# Designing a minibinder for a YqzG/YhdC family protein

How can a small protein grip a surface that mixes positive charges, aromatic rings and exposed backbone? Burying a polar group costs it its water, so a binder must balance nonpolar contact against well-placed hydrogen bonds and salt bridges. That problem spans loop, helix and strand on this target, a YqzG/YhdC family protein from Alicyclobacillus.

Target sequence: MGGAGPGRTPGPRDPGPRSAASRPRRPAQRPYAKPEPAYAPWGRMAMRIVQNRYPNAAIVDYLHVGRRNLSATQAQETFKLWLRQGKQEFGVYVTITFNPKTQRVLRTDLRRTAR

Starting 75-residue binder: QKFRIRFLKRKYRRNIIQSFIYRFAKEPSTLNPNERYEFGYSFLKREFGKYFSEKELENIAELLFYLIEEAEKKQ

Co-folded model of the target and the binder:
Amino acid sequence: MGGAGPGRTPGPRDPGPRSAASRPRRPAQRPYAKPEPAYAPWGRMAMRIVQNRYPNAAIVDYLHVGRRNLSATQAQETFKLWLRQGKQEFGVYVTITFNPKTQRVLRTDLRRTAR
Amino acid sequence: QKFRIRFLKRKYRRNIIQSFIYRFAKEPSTLNPNERYEFGYSFLKREFGKYFSEKELENIAELLFYLIEEAEKKQ
């Protein structure tokens, strides 16, 4: 894959470290055998959002639920985070709606769950 | 599969976290992020691949690298 590969979804306005975009051709004689998944930058955003919202809780599990492509200008990535705060545990679904052409975040939605 | 994930978290959580932190807290910071991810995923697959699907290993890797990177920023 390379640092600024072609098929990766860029992260939410963070300039992903690709790259190197790069461009200096590092030798491409071996693409990465396991590139990070395309949802990963959105997942990092989801974890930051939840840490900011629940600053006294720890994230103890992370699940990419899925992506939905709603239109040419709207897609959603949904993550389920499991949190522990003191002796309580609870889940939070984070849905990030964004424009897949520009990678701009349009909205984020959180829903707390006991399961 | 909330119950299965929760059970595995309790039984293996300390071991997975400790092994991963030991392995990657000792690595030189010369690896770029994709190299760190590729190496870390391969470690998780080798050590814990019998217990987790590829998607689960990806999610575990993303959480653990997030936590390591956040801890590094606070130093």

All structures and outcomes here are computed, and none has been tested by experiment.

The binder's helix 2 lies along a target loop, R30 to P37, while its helix 3 meets a target helix and the target strand from I59 to H64. Each round makes two mutations in the running best, initially the starting binder, so credit or blame is shared.

## Round 1: E62A and E70D

In binder helix 3, E62 touches target A40 and Y62 and pairs with target R44, but sits near the target's like-charged E36. Binder E70 grazes target Q51. What happens when both shrink?

The pair is predicted to be damaging. Of those partners, binder A62 keeps only target Y62, while binder D70 still grazes. The binder shifts and loses contacts with target Y32 and K34, which may explain the cost.

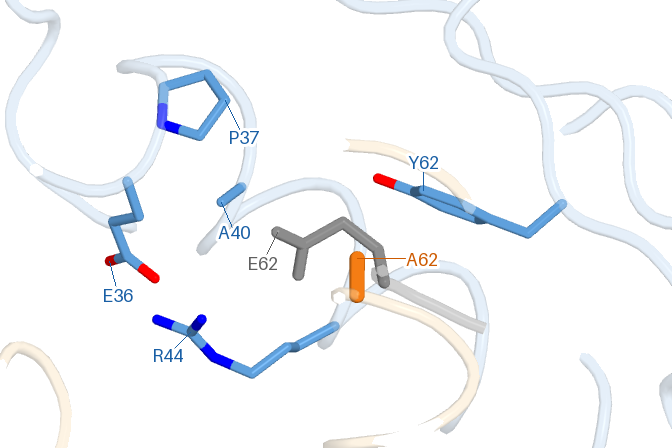
E62A near target E36, A40, R44 and Y62, with the old side chain gray, the new one orange and target residues blue. Each close-up shows one of several predicted models, with close polar atoms joined by dashes; the description keeps to bonds found in a majority of the models.

## Round 2: K9N and E54W

Binder K9, in a loop, has no lasting partner, while E54 in helix 3 forms a salt bridge with target K34. Can amide and indole replace these charges?

The result is expected to be a weaker binder. Neither newcomer finds a steady contact, and binder E38 loses its bridge to target R30. The bulky tryptophan may displace the binder.

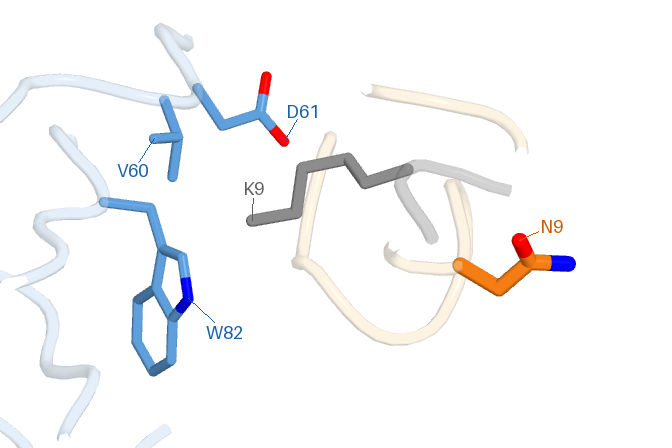
K9N with target V60, D61 and W82.

## Round 3: E54V and L63K

Binder E54 pairs with target K34, and binder L63 in helix 3 rests against target I59, D61 and Y62. How do valine and lysine fare?

They are predicted to be tolerated, with no clear gain. Binder V54 only brushes target K34, but binder K63 touches target D61 and Y62 and hydrogen-bonds to the target's V60 backbone, perhaps compensating.

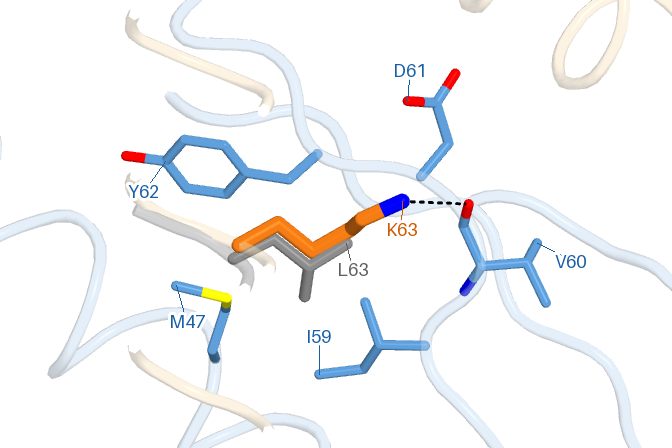
L63K with target I59, V60, D61 and Y62.

## Round 4: E58M and L67R

In helix 3, binder E58 touches target P37, pairs with target K34 and hydrogen-bonds to target Y39. Binder L67 grazes target I59. What if one loses a charge and the other gains one?

The exchange is computed to be unfavorable. Binder M58 touches target Y32, E36 and P37, and binder R67 bonds to the target's I59 backbone. These probably fail to repay the glutamate's lost polar links.

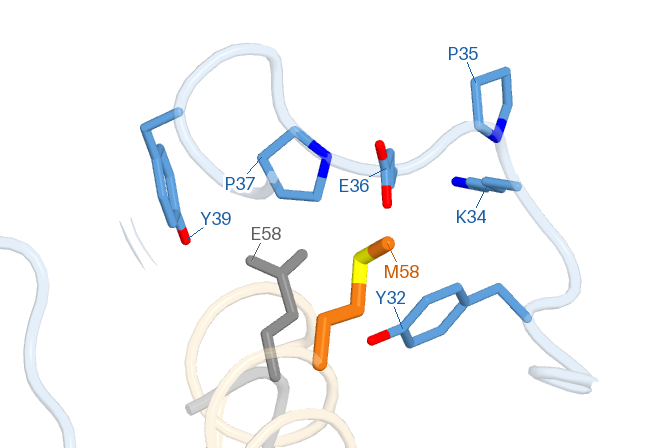
E58M with target Y32, K34, P37 and Y39.

## Round 5: N34W and K55H

Binder N34 in helix 2 leans on target Y32. Binder K55 in helix 3 touches target Y39 and H64, bonding to the latter's backbone. Do rings suit these places?

They are expected to hurt. Binder H55 preserves the lysine's contacts, but binder W34 moves to target R30 and neighboring loop contacts disappear, making tryptophan the likelier cause.

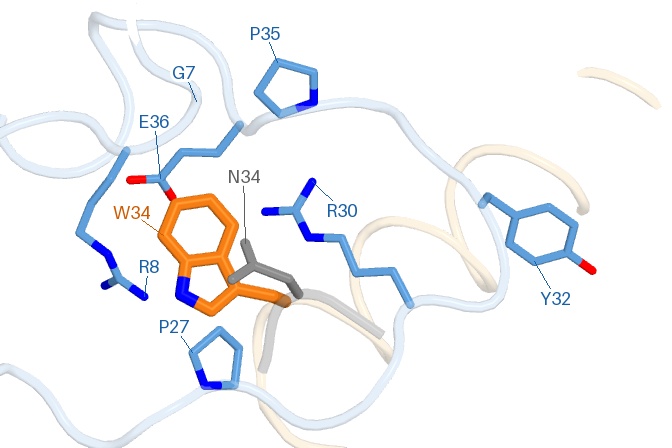
N34W with target R30, Y32, P35 and E36.

## Round 6: N34I and L63I

Binder N34 meets target Y32, and binder L63 meets the target strand. What does isoleucine do at both?

The prediction is a weaker binder. Binder I63 keeps its strand contacts and adds target V60, but binder I34 has no stable partner. A loosened hold on the target loop seems the more likely problem.

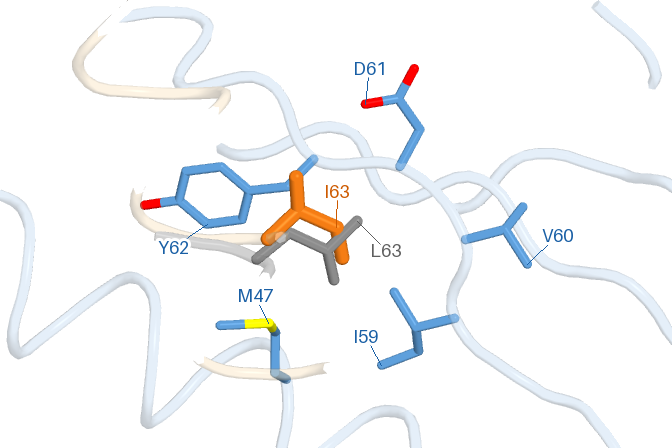
L63I with target I59, V60, D61 and Y62.

## Round 7: K9I and E62I

Binder K9 lacks a partner, while binder E62 sits between target E36 and R44. Can both go nonpolar?

The change is predicted to be tolerated, leaving the running best in place. Binder I9 stays unengaged, while binder I62 touches target P37, Y39, A40 and Y62. Nonpolar contact and relief from repulsion may offset the lost salt bridge.

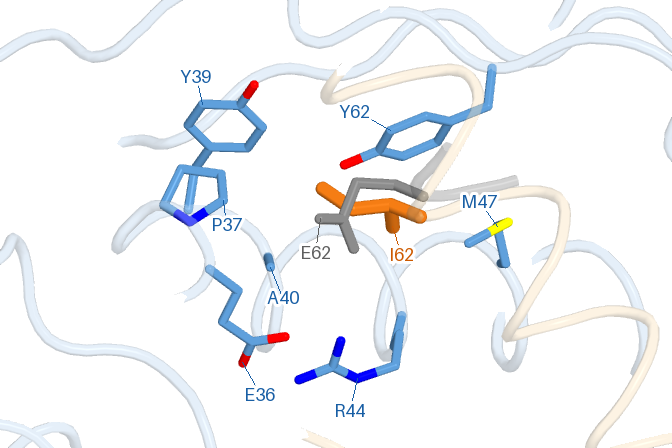
E62I with target P37, Y39, A40, R44 and Y62.

## Round 8: N59V and Y66W

In helix 3, binder N59 touches target Y62 and L63 and bonds to the target's H64 backbone. Binder Y66 lies against target M47, R48 and Q51, hydrogen-bonding to the last. What do valine and tryptophan bring?

They are predicted to be severely damaging. No reliable bound arrangement emerges, so there are no contacts to interpret. Lost hydrogen bonds or crowding are possible causes.

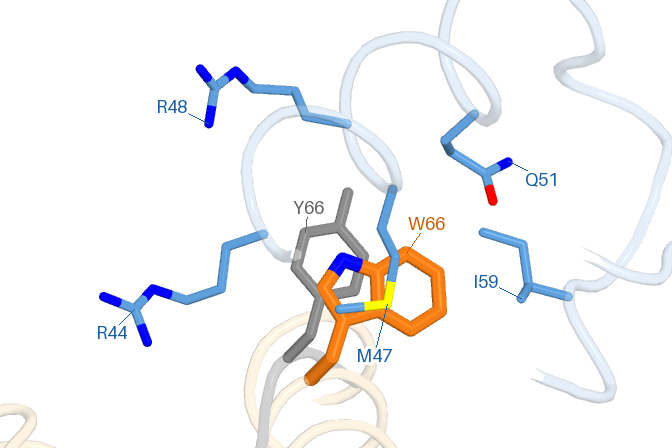
Y66W with target R44, M47, R48 and Q51.

## Round 9: E38D and Y66D

Binder E38 in helix 2 pairs with target R30, touches target Y32 and A33, and bonds to the A33 backbone. Binder Y66 covers target M47, R48 and Q51. Can aspartate serve at both?

This is computed to be unfavorable. Binder D38 bonds to the target's K34 backbone but misses R30. Binder D66 pairs with target R48 but leaves Q51. The new charge pair apparently cannot replace the lost reach and ring surface.

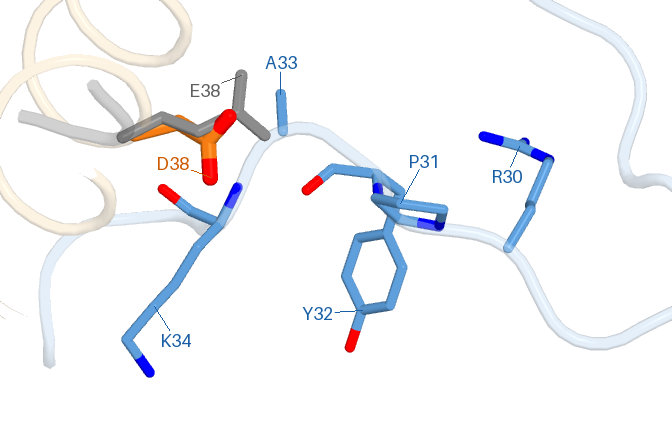
E38D with target R30, Y32, A33 and K34.

## Round 10: I5P and E62T

Binder I5, in a loop, skims target D61, and binder E62 pairs with target R44. How do proline and threonine compare?

The mutations are expected to hurt. Binder P5 reaches target W82, and binder T62 keeps target A40 and Y62 without the bridge. Contacts with target Y32 and K34 fall away, possibly because the binder repositions.

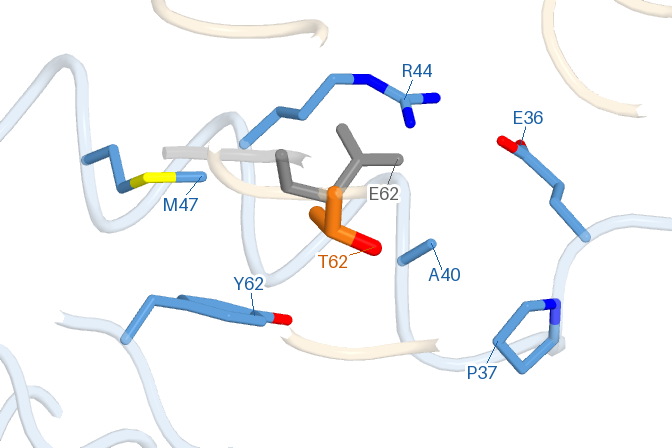
E62T with target E36, A40, R44 and Y62.

## Round 11: E38R and Y66F

Binder E38 pairs with target R30, and binder Y66 hydrogen-bonds to target Q51. What follows from reversing the charge and removing the hydroxyl?

A weaker binder is expected. Binder R38 touches target A33, K34 and P35 without a bridge, and binder F66 keeps the ring contacts without the hydrogen bond. Either loss could matter, as could adding positive charge beside a basic loop.

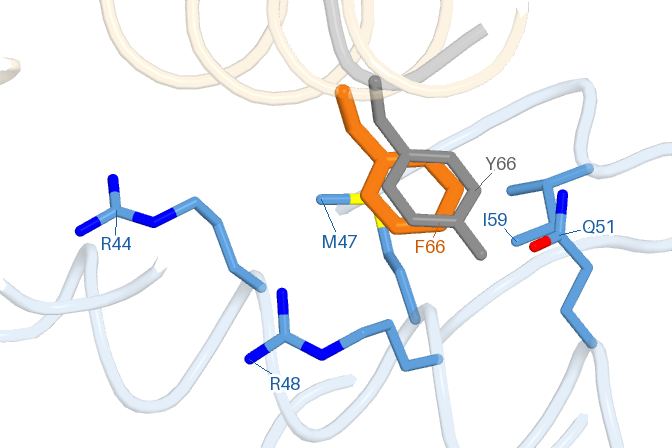
Y66F with target M47, R48 and Q51.

## Round 12: R13Y and L63S

Binder R13 in helix 1 sits near the like-charged target R84, and binder L63 covers part of the target strand. What if they become tyrosine and serine?

The pair is computed to be strongly unfavorable, with no dependable placement on the target. Serine may be too small to cover the strand as leucine, isoleucine and lysine do, though R13Y could also be responsible.

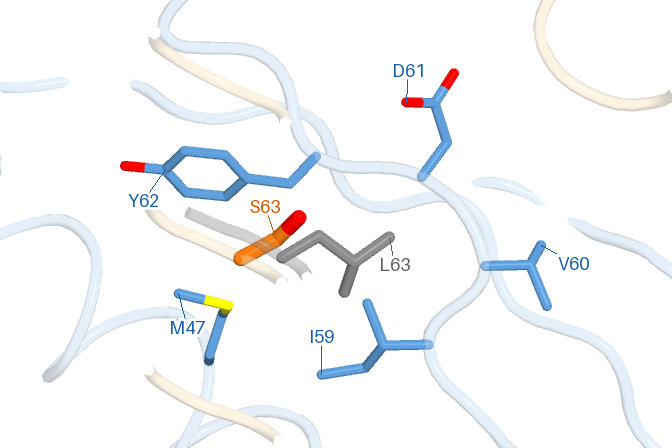
L63S with target I59, D61 and Y62.

## Round 13: N59S and L67I

Binder N59 bonds to the target's H64 backbone, and binder L67 brushes target I59. How do these modest substitutions fare?

They are predicted to be damaging. Binder S59 touches target Y62 and bonds to that backbone instead, while binder I67 loses contact. Serine is probably too short to reach target H64.

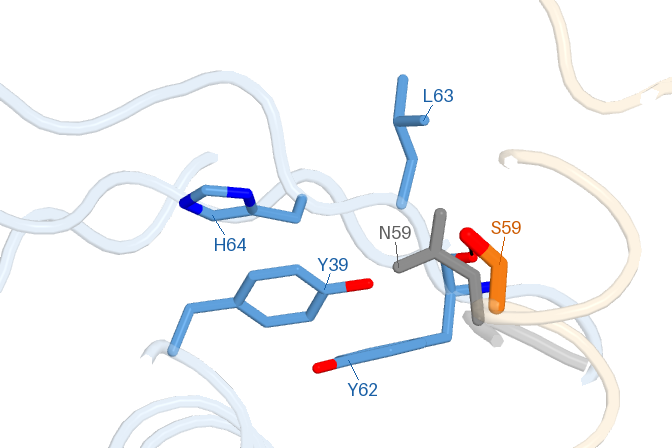
N59S with target Y39, Y62, L63 and H64.

## Round 14: E54K and E70K

Binder E54 pairs with target K34, and binder E70 skims target Q51. What does reversing both charges do?

It is expected to hurt. Binder K54 now faces the like-charged target K34, while binder K70 only grazes target Q51 and A57. Since round 3 tolerates losing this bridge, repulsion may add to the cost.

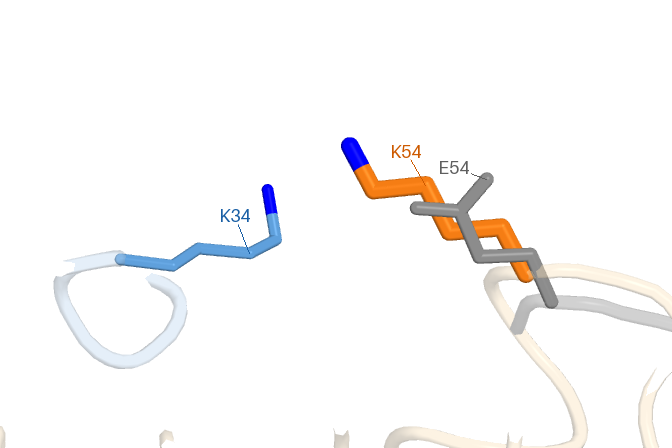
E54K with target K34.

## Round 15: Y37F and E62V

Binder Y37 in helix 2 lies along target K34 to P37, while binder E62 sits between target E36 and R44. What happens without the hydroxyl and the acid?

The pair is predicted to be advantageous and becomes the running best. Binder F37 keeps the same loop partners, and binder V62 touches target Y62. The binder shifts, and its N59 gains a hydrogen bond to target Y39. Burying fewer polar groups may help, but alanine's result in round 1 warns that removing the acid is no guarantee.

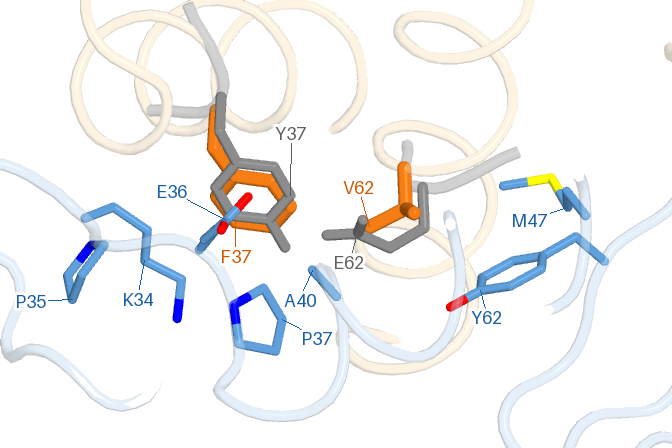
Y37F and E62V with target K34, P35, E36, P37 and Y62, the old binder laid onto the new pose.

## Round 16: N34K and F37Y

Binder N34 now touches target P35 and bonds to the target's E36 backbone, while binder F37 lines the same loop. How do a lysine and the restored hydroxyl fare?

They are computed to be unfavorable. Binder K34 finds no lasting partner, and binder Y37 loses target K34. Every replacement of binder N34 accompanies a setback, so this round cannot isolate the hydroxyl's effect.

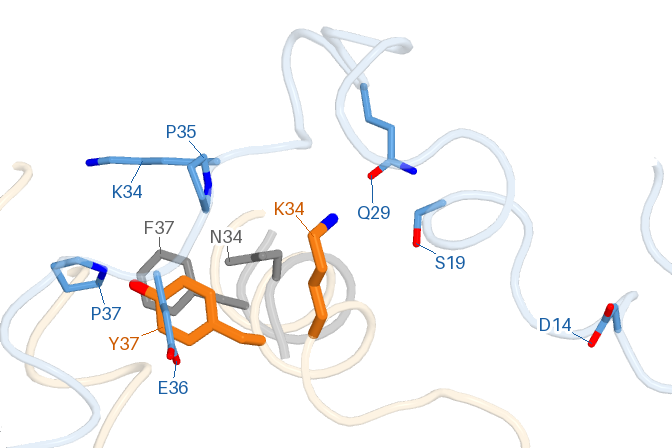
F37Y and N34K with target K34, P35, E36 and P37.

## Round 17: N59H and K73E

Binder N59 bonds to target Y39 and the H64 backbone, while K73, late in binder helix 3, has no steady partner. What do histidine and glutamate offer?

They are predicted to be tolerated but are not carried forward. Binder H59 touches target Y39, Y62, L63 and H64, keeping the backbone bond, and binder E73 pairs with target R48. Binder K55 loses target Y39 and H64, perhaps cancelling the gains.

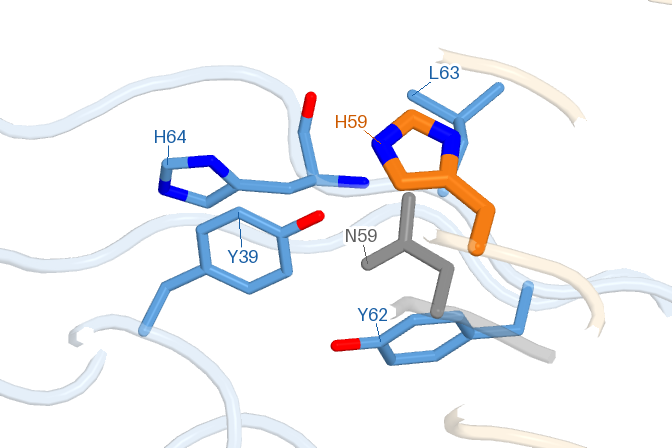
N59H with target Y39, Y62, L63 and H64.

## Round 18: K9G and E38F

In the running best, binder K9 pairs with target D61, and binder E38 touches target A33 and K34. What if both charges go?

Little change in binding is expected, and the running best stands. Binder G9 loses the bridge, though the binder's I5 backbone now bonds to target D61. Binder F38 keeps both loop contacts. The glutamate has no steady bridge to target R30 here, which may make it easier to replace.

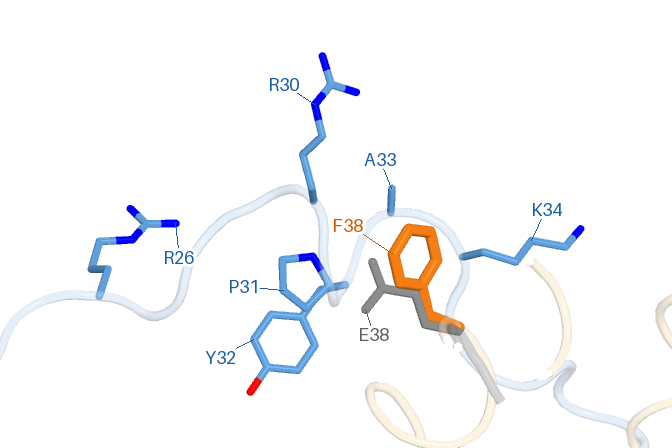
E38F with target R30, A33 and K34.

## Round 19: Y41F and N59H

Binder Y41 in helix 2 rests against target K34, and binder N59 bonds to target Y39 and H64. How does histidine fare alongside phenylalanine?

The result is expected to be a stronger binder and becomes the running best. Binder F41 retains target K34, and binder H59 repeats its round 17 contacts. Binder F3 reaches target Y62, and the binder's R4 and I5 backbones bond to target D61. These additions may explain the gain, although neither mutation is tested alone.

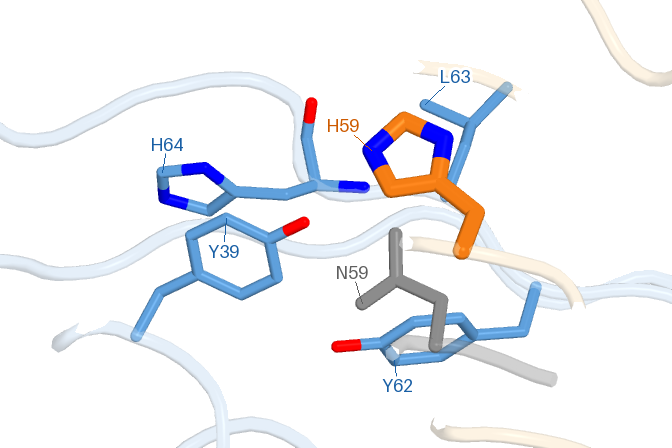
N59H with target Y39, Y62, L63 and H64.

## What this target wants from a binder

The best design overall carries Y37F, Y41F, N59H and E62V, and its interface is predicted with confidence.

Final sequence: QKFRIRFLKRKYRRNIIQSFIYRFAKEPSTLNPNERFEFGFSFLKREFGKYFSEKELEHIAVLLFYLIEEAEKKQ

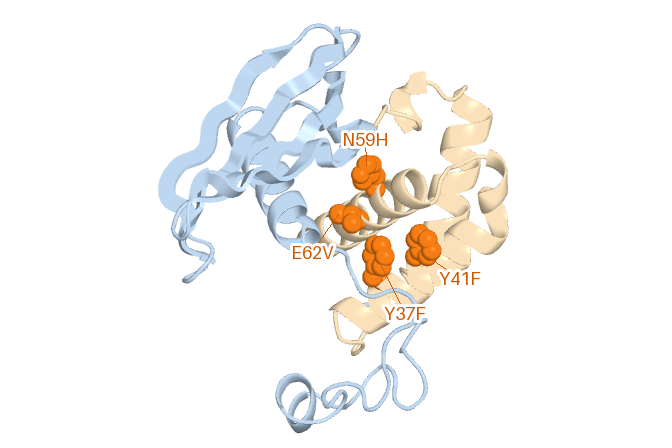
The final complex, with the target pale blue, the binder pale orange and side chains that differ from the start as orange spheres.

Along the target loop, the predictions favor phenylalanine at binder positions 37 and 41, asparagine at 34, and glutamate at 58 to link target K34 and Y39. Binder E38 pairs with target R30 in the final model, though phenylalanine is tolerated there.

At the target strand, they favor histidine at binder 59, reaching the target's H64 backbone, and a side chain with substantial hydrocarbon at binder 63. The binder's F3 to R6 add contacts around target D61 and W82. Binder 62 suits valine or isoleucine beside target Y62, and binder 66 suits tyrosine, offering both ring and hydroxyl to the target helix.

With the caution that every mutation is judged in a pair, the predictions argue against positive charge at binder 38 or 54, tryptophan at 54, serine at 59 or 63, valine at 59, and replacing binder N34, E58 or Y66.